# An antibody interface on a Fur family regulator

The starting design is an antibody Fv that sits across a helix and its preceding loop on a Fur family transcriptional regulator from Lentilactobacillus. All structures and binding effects here are computed, not measured, and may be mistaken.

Target: MPAAIEQATKVLKENNFKITKQRRAMIEFLVGTATHKFVEVTSIDDFMRKTFPNMSHNTIYRNISEFANLGIVERQVQGDRASVKFQCDFQHEHHHHFICSNCGKVIELKDCPLSPEITSQLAGCEVTGHLFQIYGLCPQCVNLMNN

Starting design: VH: EVQLQQSGPELVQPGASVKISCKTSGYSFTFDDIHWVKQSHGKSLEWIGGIYTGIDLVSYKQSFKDKATLTVDKSSSTAYMELNSLTSEDSAVYYCATGEFGYWGQGTLVTVSA VL: DILLTQSPAILSVSPGERVSFSCRASQSVSNNLHWFQQRINGSPRLLIEYASTLASGIPSRFSGSGSGTDFTLTINSVESEDIADYYCQQDGNFPITFGSGTKLEIK

Structure prediction before any mutation:
């Protein structure tokens, strides 16, 4: 836990962001609640407003967006709802996930789907990262639907 | 130096659509939210909506939810607002803003002719 | 929606005078209240953020005060370039809203 917080703090400092009490509290909340699961932005907002009653919704949403742009969190958007998950591996921008559409459970996939057939279409390009996500129902949710 | 350059004035007929661009330079587009503001002649400023680019979330004022569509093109550092089904009530100057409203575009005049 | 009421609609003062602009919110916005200047044919310009923090590049004759529902922008010694419309804005709650504006005139 402290190592993940320090890694996120380092990313913020390297990009010229101040380490405010608010940003640190948001990181701590995300590490505690969103390491293995996507958490809705509204839940983060509720926590931050409870902890810092004077903090505006606009500032909270902006801070979450900044964290996503810096790779501190991963984003998922469905309609007008947004969710984020805390980044466990700051050394890689290659994330391969299965995401349960019903309960939000995340299963990490180790194998990279990027193949020579795909990369050959990018001749002359510099690839800096990719995102690969599979959506479906986890085993528990499949069992619920079958009953 | 941070600049927000908006597309030029539009003269359009009722019922048409218009798409206004807001190109940013000298600023990290990927680290900020882009907001759009309407100002009718001789009147106050009215927030239309904002796009939070890191999470691809758009928040609209309810009265603009069916009128405006906010998008971004990160590769060109350009934000867009499309206004549909234009009426004379949509005639206004439209601004884009970013950097916690510290940076504003020059405004785009939209005139909907009768 | 949070209504921001600015008063008066027009302020007319002599150069060098102190002037104050009022902004009243229909419900508390804490310190999430910001002030903007708009000169004729110009874009809005951020003056004060978070009720009292002077924005970068803004002259020290501008200051802001207040919290909750009652906010004040003050110019300690008005100069001719201060002829403009002045708006308050809140972003504490969505939707973001602006006040009706106060026009500053120089006698």
């Amino acid at each position: 836990m402290p190592a993940a917080i320090e890694q996120a703090t380092k990313v913020l400092k390297e990009n010229n962001f101040k380490i405010t009490k608010q940003r640190r509290a948001m990181i701590e909340f995300l590490v505690g609640t969103a390491t293995h699961k996507f958490v809705e932005v509204t839940s983060i907002d509720d926590f931050m407003r409870k902890t810092f009653p004077n903090m505006s919704h606009n500032t909270i949403y902006r801070n979450i967006s900044e964290f996503a742009n810096l790779g501190i969190v991963e984003r998922q958007v469905q309609g007008d709802r947004a969710s984020v998950k805390f980044q466990c591996d700051f050394q890689h921008e290659h994330h391969h996930h299965f995401i349960c559409s019903n309960c939000g459970k995340v299963i990490e996939l180790k194998d990279c789907p990027l193949s020579p057939e795909i990369t050959s279409q990018l001749a002359g390009c510099e690839v800096t990262g990719h995102l690969f996500q599979i959506y479906g129902l986890c085993p528990q949710c499949v069992n619920l639907m079958n009953n | 130096e941070v600049q927000l350059q908006q597309s030029g004035p539009e003269l359009v007929q009722p019922g048409a659509s218009v798409k206004i661009s807001c190109k940013t330079s000298g600023y990290s587009f990927t680290f900020d939210d882009i907001h759009w503001v309407k100002q009718s002649h001789g009147k106050s400023l009215e927030w239309i909506g904002g796009i939070y680019t890191g999470i691809d979330l758009v928040s609209y004022k309810q009265s603009f939810k069916d009128k405006a569509t906010l998008t971004v093109d990160k590769s060109s550092s350009t934000a867009y607002m499309e206004l549909n089904s234009l009426t004379s009530e949509d005639s206004a100057v439209y601004y884009c803003a970013t950097g916690e409203f510290g940076y504003w575009g020059q405004g785009t005049l939209v005139t909907v002719s009768a | 929606d949070i209504l921001l009421t600015q008063s008066p609609a027009i302020l007319s003062v002599s150069p060098g005078e102190r002037v104050s602009f009022s902004c009243r919110a229909s419900q508390s916005v804490s310190n999430n209240l910001h002030w903007f200047q708009q000169r004729i044919n110009g874009s809005p310009r951020l003056l004060i953020e978070y009720a009292s923090t002077l924005a970068s590049g803004i002259p020290s004759r501008f200051s802001g005060s207040g919290s909750g529902t009652d906010f004040t922008l003050t110019i300690n010694s008005v100069e001719s370039e201060d002829i403009a419309d002045y708006y308050c804005q809140q972003d504490g709650n969505f939707p973001i809203t602006f006040g009706s504006g106060t026009k500053l005139e120089i006698k």

Numbering is sequential along each chain. Antibody residues carry VH or VL, and unlabeled residues are the target's. VH covers the helix from Asn58 to Leu70 and reaches Arg75 on a nearby strand, while VL meets Arg49 and the stretch from Asn54 to Tyr61. Each mutant is built on the best design so far, called the template.

## VH along the helix

The first mutant combines VH T30Q and VH E100Y. VH Thr30 hydrogen-bonds to Asn69 through its backbone, and VH Glu100 forms a salt bridge with Arg62. Predicted binding is essentially unchanged, so the template stays. The backbone bond survives, while VH Tyr100 packing and a new VH Tyr27 hydrogen bond, both with Arg62, may offset the lost bridge.

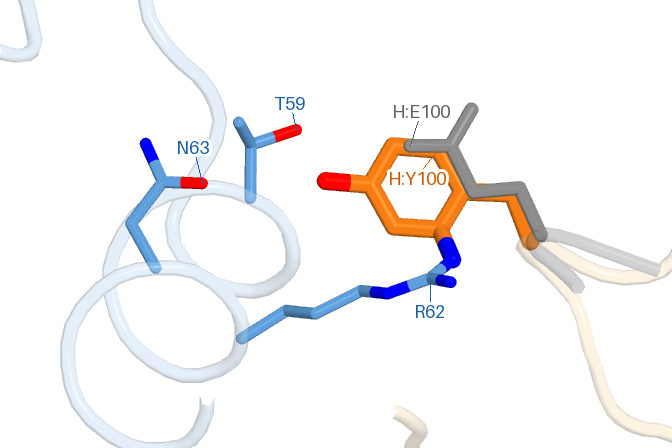
VH E100Y, with the old side chain gray, the new one orange, and target Thr59, Arg62 and Asn63 blue. Throughout, dashed lines are the polar contacts of just the one model drawn; the text goes by what most predictions agree on, which may be fewer bonds.

Next come VH G54Q and VH L57I. The glycine's backbone bonds to Ser65, and the leucine rests against Tyr61 and Ala82. The pair is computed to be unfavorable. No reliable pose emerges, so crowding near the helix is only a guess.

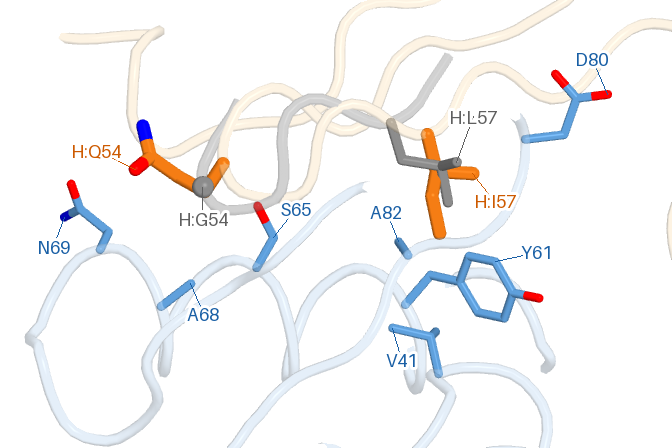
VH G54Q and VH L57I near Tyr61, Ser65 and Ala82.

VH F31G and VH Y52W change two aromatics. VH Phe31 lies on Asn69 and Leu70, while VH Tyr52 bonds to Asn58 and presses against Tyr61 and Arg62. This mutant is less likely to bind, by the model, and cannot be placed confidently. Tryptophan may fit poorly where the tyrosine sat.

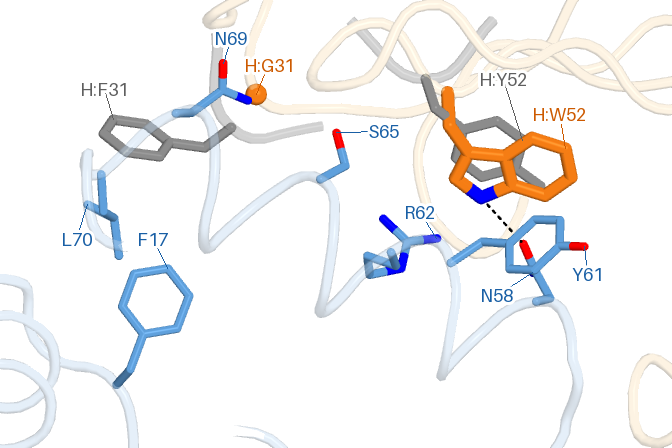
VH Y52W and VH F31G with Asn58, Tyr61, Arg62 and Asn69.

VH F31L and VH Y52L put leucine at the same two contact points. The edits are predicted to diminish binding, and the pose is again uncertain. Losing the tyrosine's ring and hydroxyl is a plausible cause, though neither edit is tested alone.

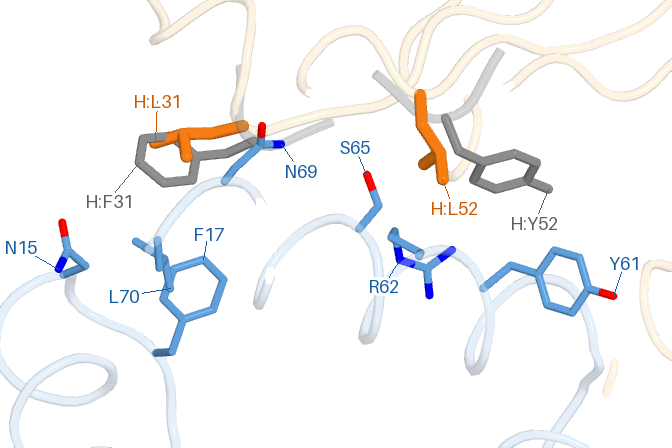
VH F31L and VH Y52L laid onto the template's pose, near Tyr61, Arg62 and Leu70.

## VL at the target loop

VL S30G removes a serine that bonds to Asn54, and VL Y50Q replaces a ring that grazes Thr59 and Arg62. Together they are computed to be favorable, and both enter the template. The glycine only brushes Asn54 and the glutamine finds no lasting partner, so the contacts do not explain the gain.

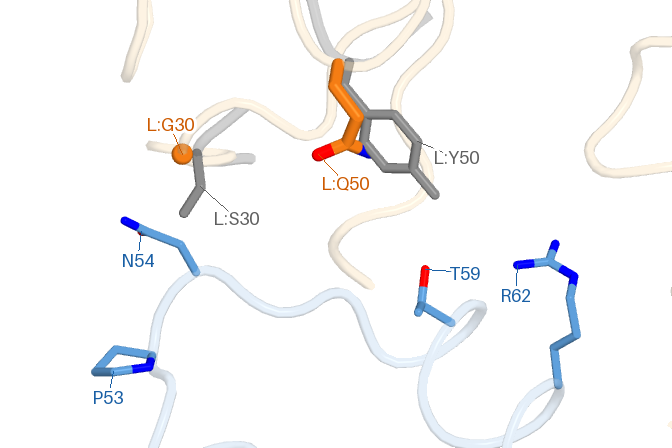
VL S30G and VL Y50Q with Asn54, Thr59 and Arg62.

VL G92Y adds a side chain where glycine makes a backbone-to-backbone hydrogen bond with His57. This single edit is predicted to boost binding greatly and is carried forward. VL Tyr92 keeps that bond, spreads across Arg49, Asn54, Met55 and Ser56, and hydrogen-bonds to Arg49 and the Pro53 backbone. A broad ring with a polar tip seems to suit this loop, outweighing a lost backbone bond from VL Asp91 to Ser56.

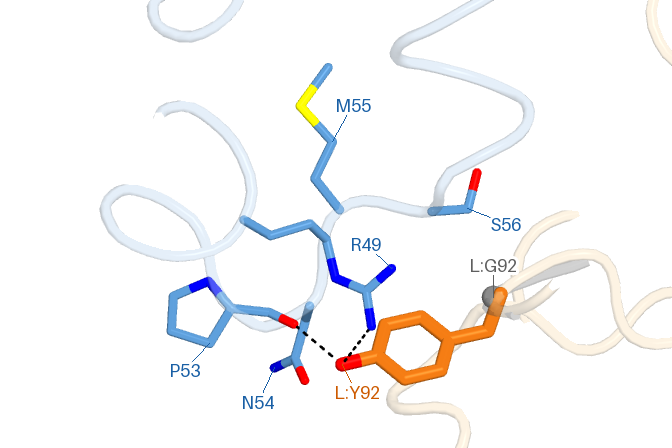
VL G92Y beside Arg49 and the loop from Pro53 to Ser56.

## VH around Tyr61 and Ser65

VH Y52L and VH G54A alter the tyrosine that meets Asn58, Tyr61 and Arg62, and the glycine bonded to Ser65. By the model, the result is less likely to bind. The alanine touches Ser65 and bonds to Arg75 through its backbone, but the leucine retains only Tyr61. Every mutant replacing VH Tyr52 has fared worse, suggesting that its combination of packing and hydrogen bonding matters.

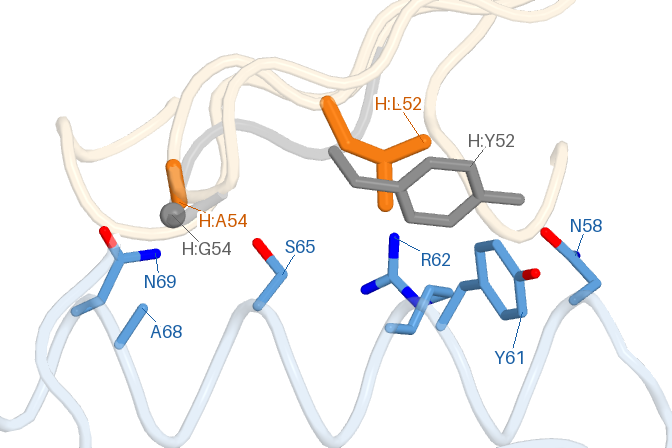
VH Y52L and VH G54A with Asn58, Tyr61, Arg62 and Ser65.

Another mutant pairs VH F31G with VH L57F. In this template VH Phe31 has no stable target contact, and VH Leu57 still meets Tyr61 and Ala82. The mutant is more likely to bind, by the model, and becomes the template. VH Phe57 keeps both partners, perhaps covering them more fully, while VH Gly31 skims Asn69. Hydrogen bonds also appear from VH Asp33 to Ser65, and from VH His35 and the VH Gly99 backbone to Asn58. Either edit could be responsible.

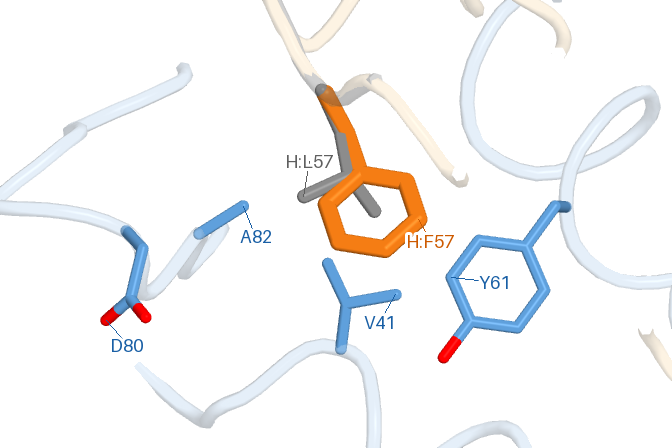
VH L57F among Val41, Tyr61, Asp80 and Ala82.

## Across the loop and helix

VH D33L replaces the aspartate bonded to Ser65, and VL Y92H changes the ring lying across the target loop. The combination is computed to be strongly unfavorable. The leucine trades the Ser65 bond for contact with Arg62. The histidine holds Arg49, Asn54 and His57 but gives up Pro53, Met55 and Ser56. Both losses may contribute.

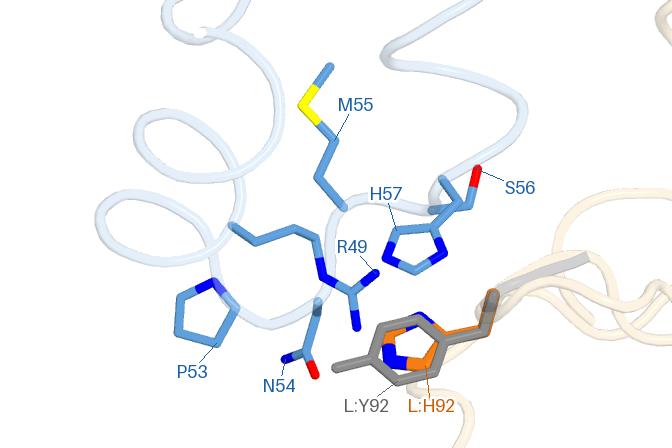
VL Y92H with Arg49 and Pro53 through His57.

VH F57L restores leucine against Tyr61 and Ala82, while VL Y92F takes the hydroxyl off the tyrosine bonded to Arg49 and Pro53. These edits are predicted to diminish binding. Packing partners and the antibody's backbone bonds persist, but the side-chain hydrogen bonds to Arg49 and Pro53 vanish. That suggests a role for the hydroxyl, although the smaller VH residue may share the blame.

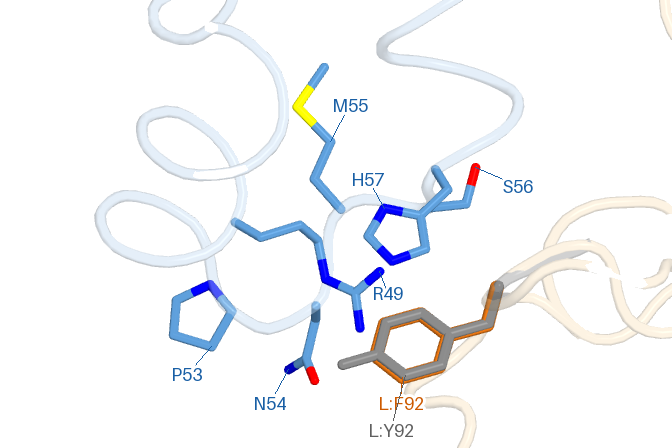
VL Y92F beside Arg49, Pro53 and His57.

## Around Asn58 and Arg62

VH D32L changes an aspartate with no regular partner, and VH G99F changes the glycine whose backbone bonds to Asn58. The model rates this mutant less likely to bind. The phenylalanine leans on Arg62 and the leucine scarcely reaches Ser65. New hydrogen bonds to Glu66 and Asn69 elsewhere apparently fail to repay the loss of the glycine's bond and the one from VH Asp33 to Ser65.

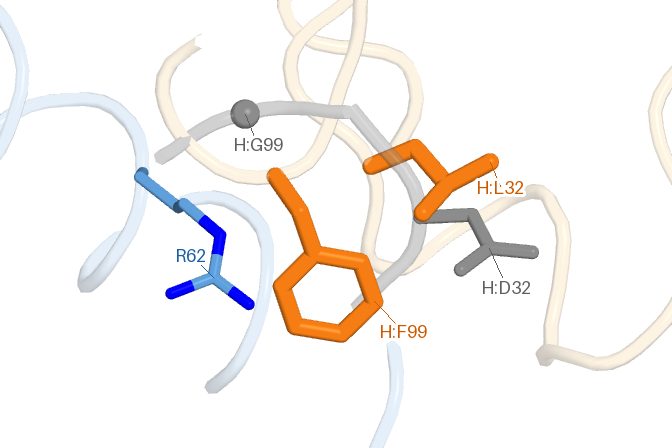
VH G99F and VH D32L with Arg62.

With VH D33Y and VH I55L, the edits fall on the aspartate bonded to Ser65 and an isoleucine nestled against Val41, Ile64 and Ser65. They are predicted to diminish binding sharply. There is no dependable pose to interpret, but tyrosine may be too bulky to mimic aspartate's short polar link.

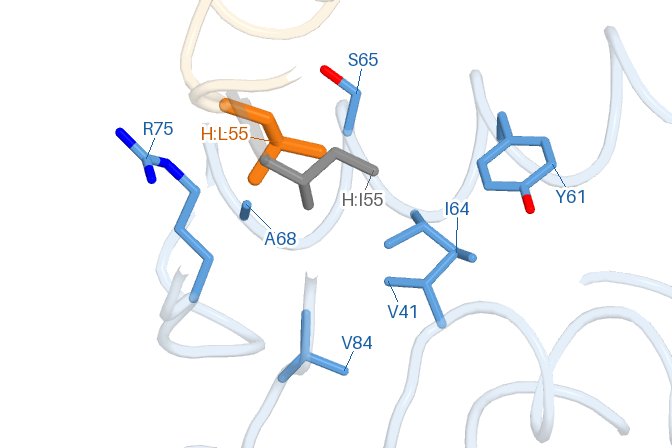
VH I55L among Val41, Ile64, Ser65 and Val84.

VH T53D puts a charge where threonine lightly touches Ser65 and Asn69, and VL D91E lengthens an aspartate bonded to Asn58. Binding is far less likely, by the model. The glutamate keeps Asn58 and adds a salt bridge to Arg62, yet VH Asp33 loses Ser65. VH Asp53 makes little contact, so its unpaired charge may be costly.

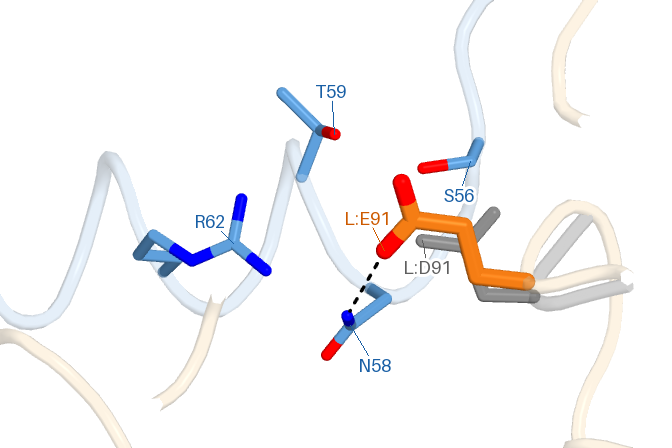
VL D91E near Ser56, Asn58, Thr59 and Arg62.

VH H35L and VH G99D replace two hydrogen-bond partners of Asn58. This pairing is computed to be highly unfavorable. The aspartate bonds to Asn58 and forms a salt bridge with Arg62, but the leucine makes no consistent contact and VL Ile96 loses touch with Asn58. Disturbing the fit around that asparagine probably costs more than the bridge returns.

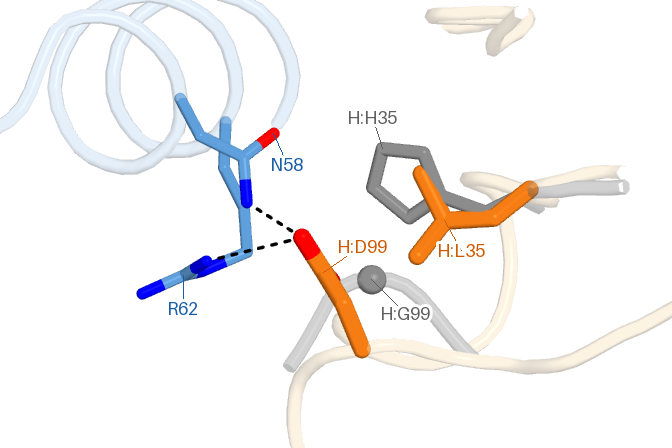
VH G99D and VH H35L with Asn58 and Arg62.

## The whole interface

The best design carries VH F31G and L57F with VL S30G, Y50Q and G92Y. By the model, it is far more likely to bind than the start, and its predicted interface is confident.

Final design: VH: EVQLQQSGPELVQPGASVKISCKTSGYSFTGDDIHWVKQSHGKSLEWIGGIYTGIDFVSYKQSFKDKATLTVDKSSSTAYMELNSLTSEDSAVYYCATGEFGYWGQGTLVTVSA VL: DILLTQSPAILSVSPGERVSFSCRASQSVGNNLHWFQQRINGSPRLLIEQASTLASGIPSRFSGSGSGTDFTLTINSVESEDIADYYCQQDYNFPITFGSGTKLEIK

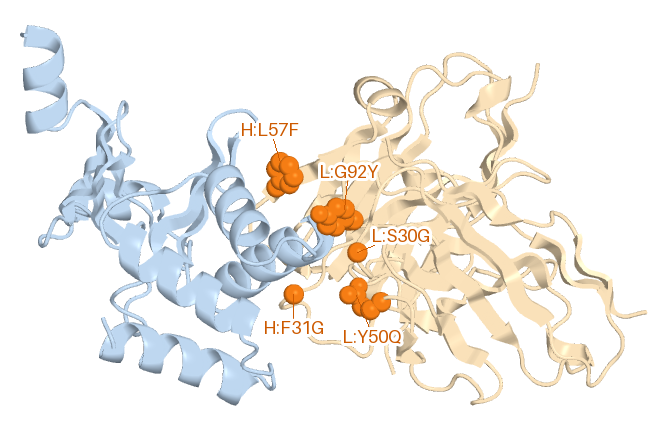
The final complex, target pale blue and antibody pale orange, with side chains that differ from the start as orange spheres.

The predictions most clearly favor tyrosine at VL 92, with a ring to cover the target loop and a hydroxyl for Arg49 and Pro53. The other preferences rest on paired edits. Around Tyr61, they point to aromatics: tyrosine at VH 52 and probably phenylalanine at VH 57. Ser65 appears best served by compact VH Asp33 and VH Gly54, and Asn58 by hydrogen bonds from VH His35, VH Tyr52, VL Asp91 and the VH Gly99 backbone. At the margins, VH 31 and VL 30 tolerate glycine.

The predictions argue against bulky or greasy replacements in the polar network around Asn58 and Ser65, and against disturbing it for an extra salt bridge to Arg62.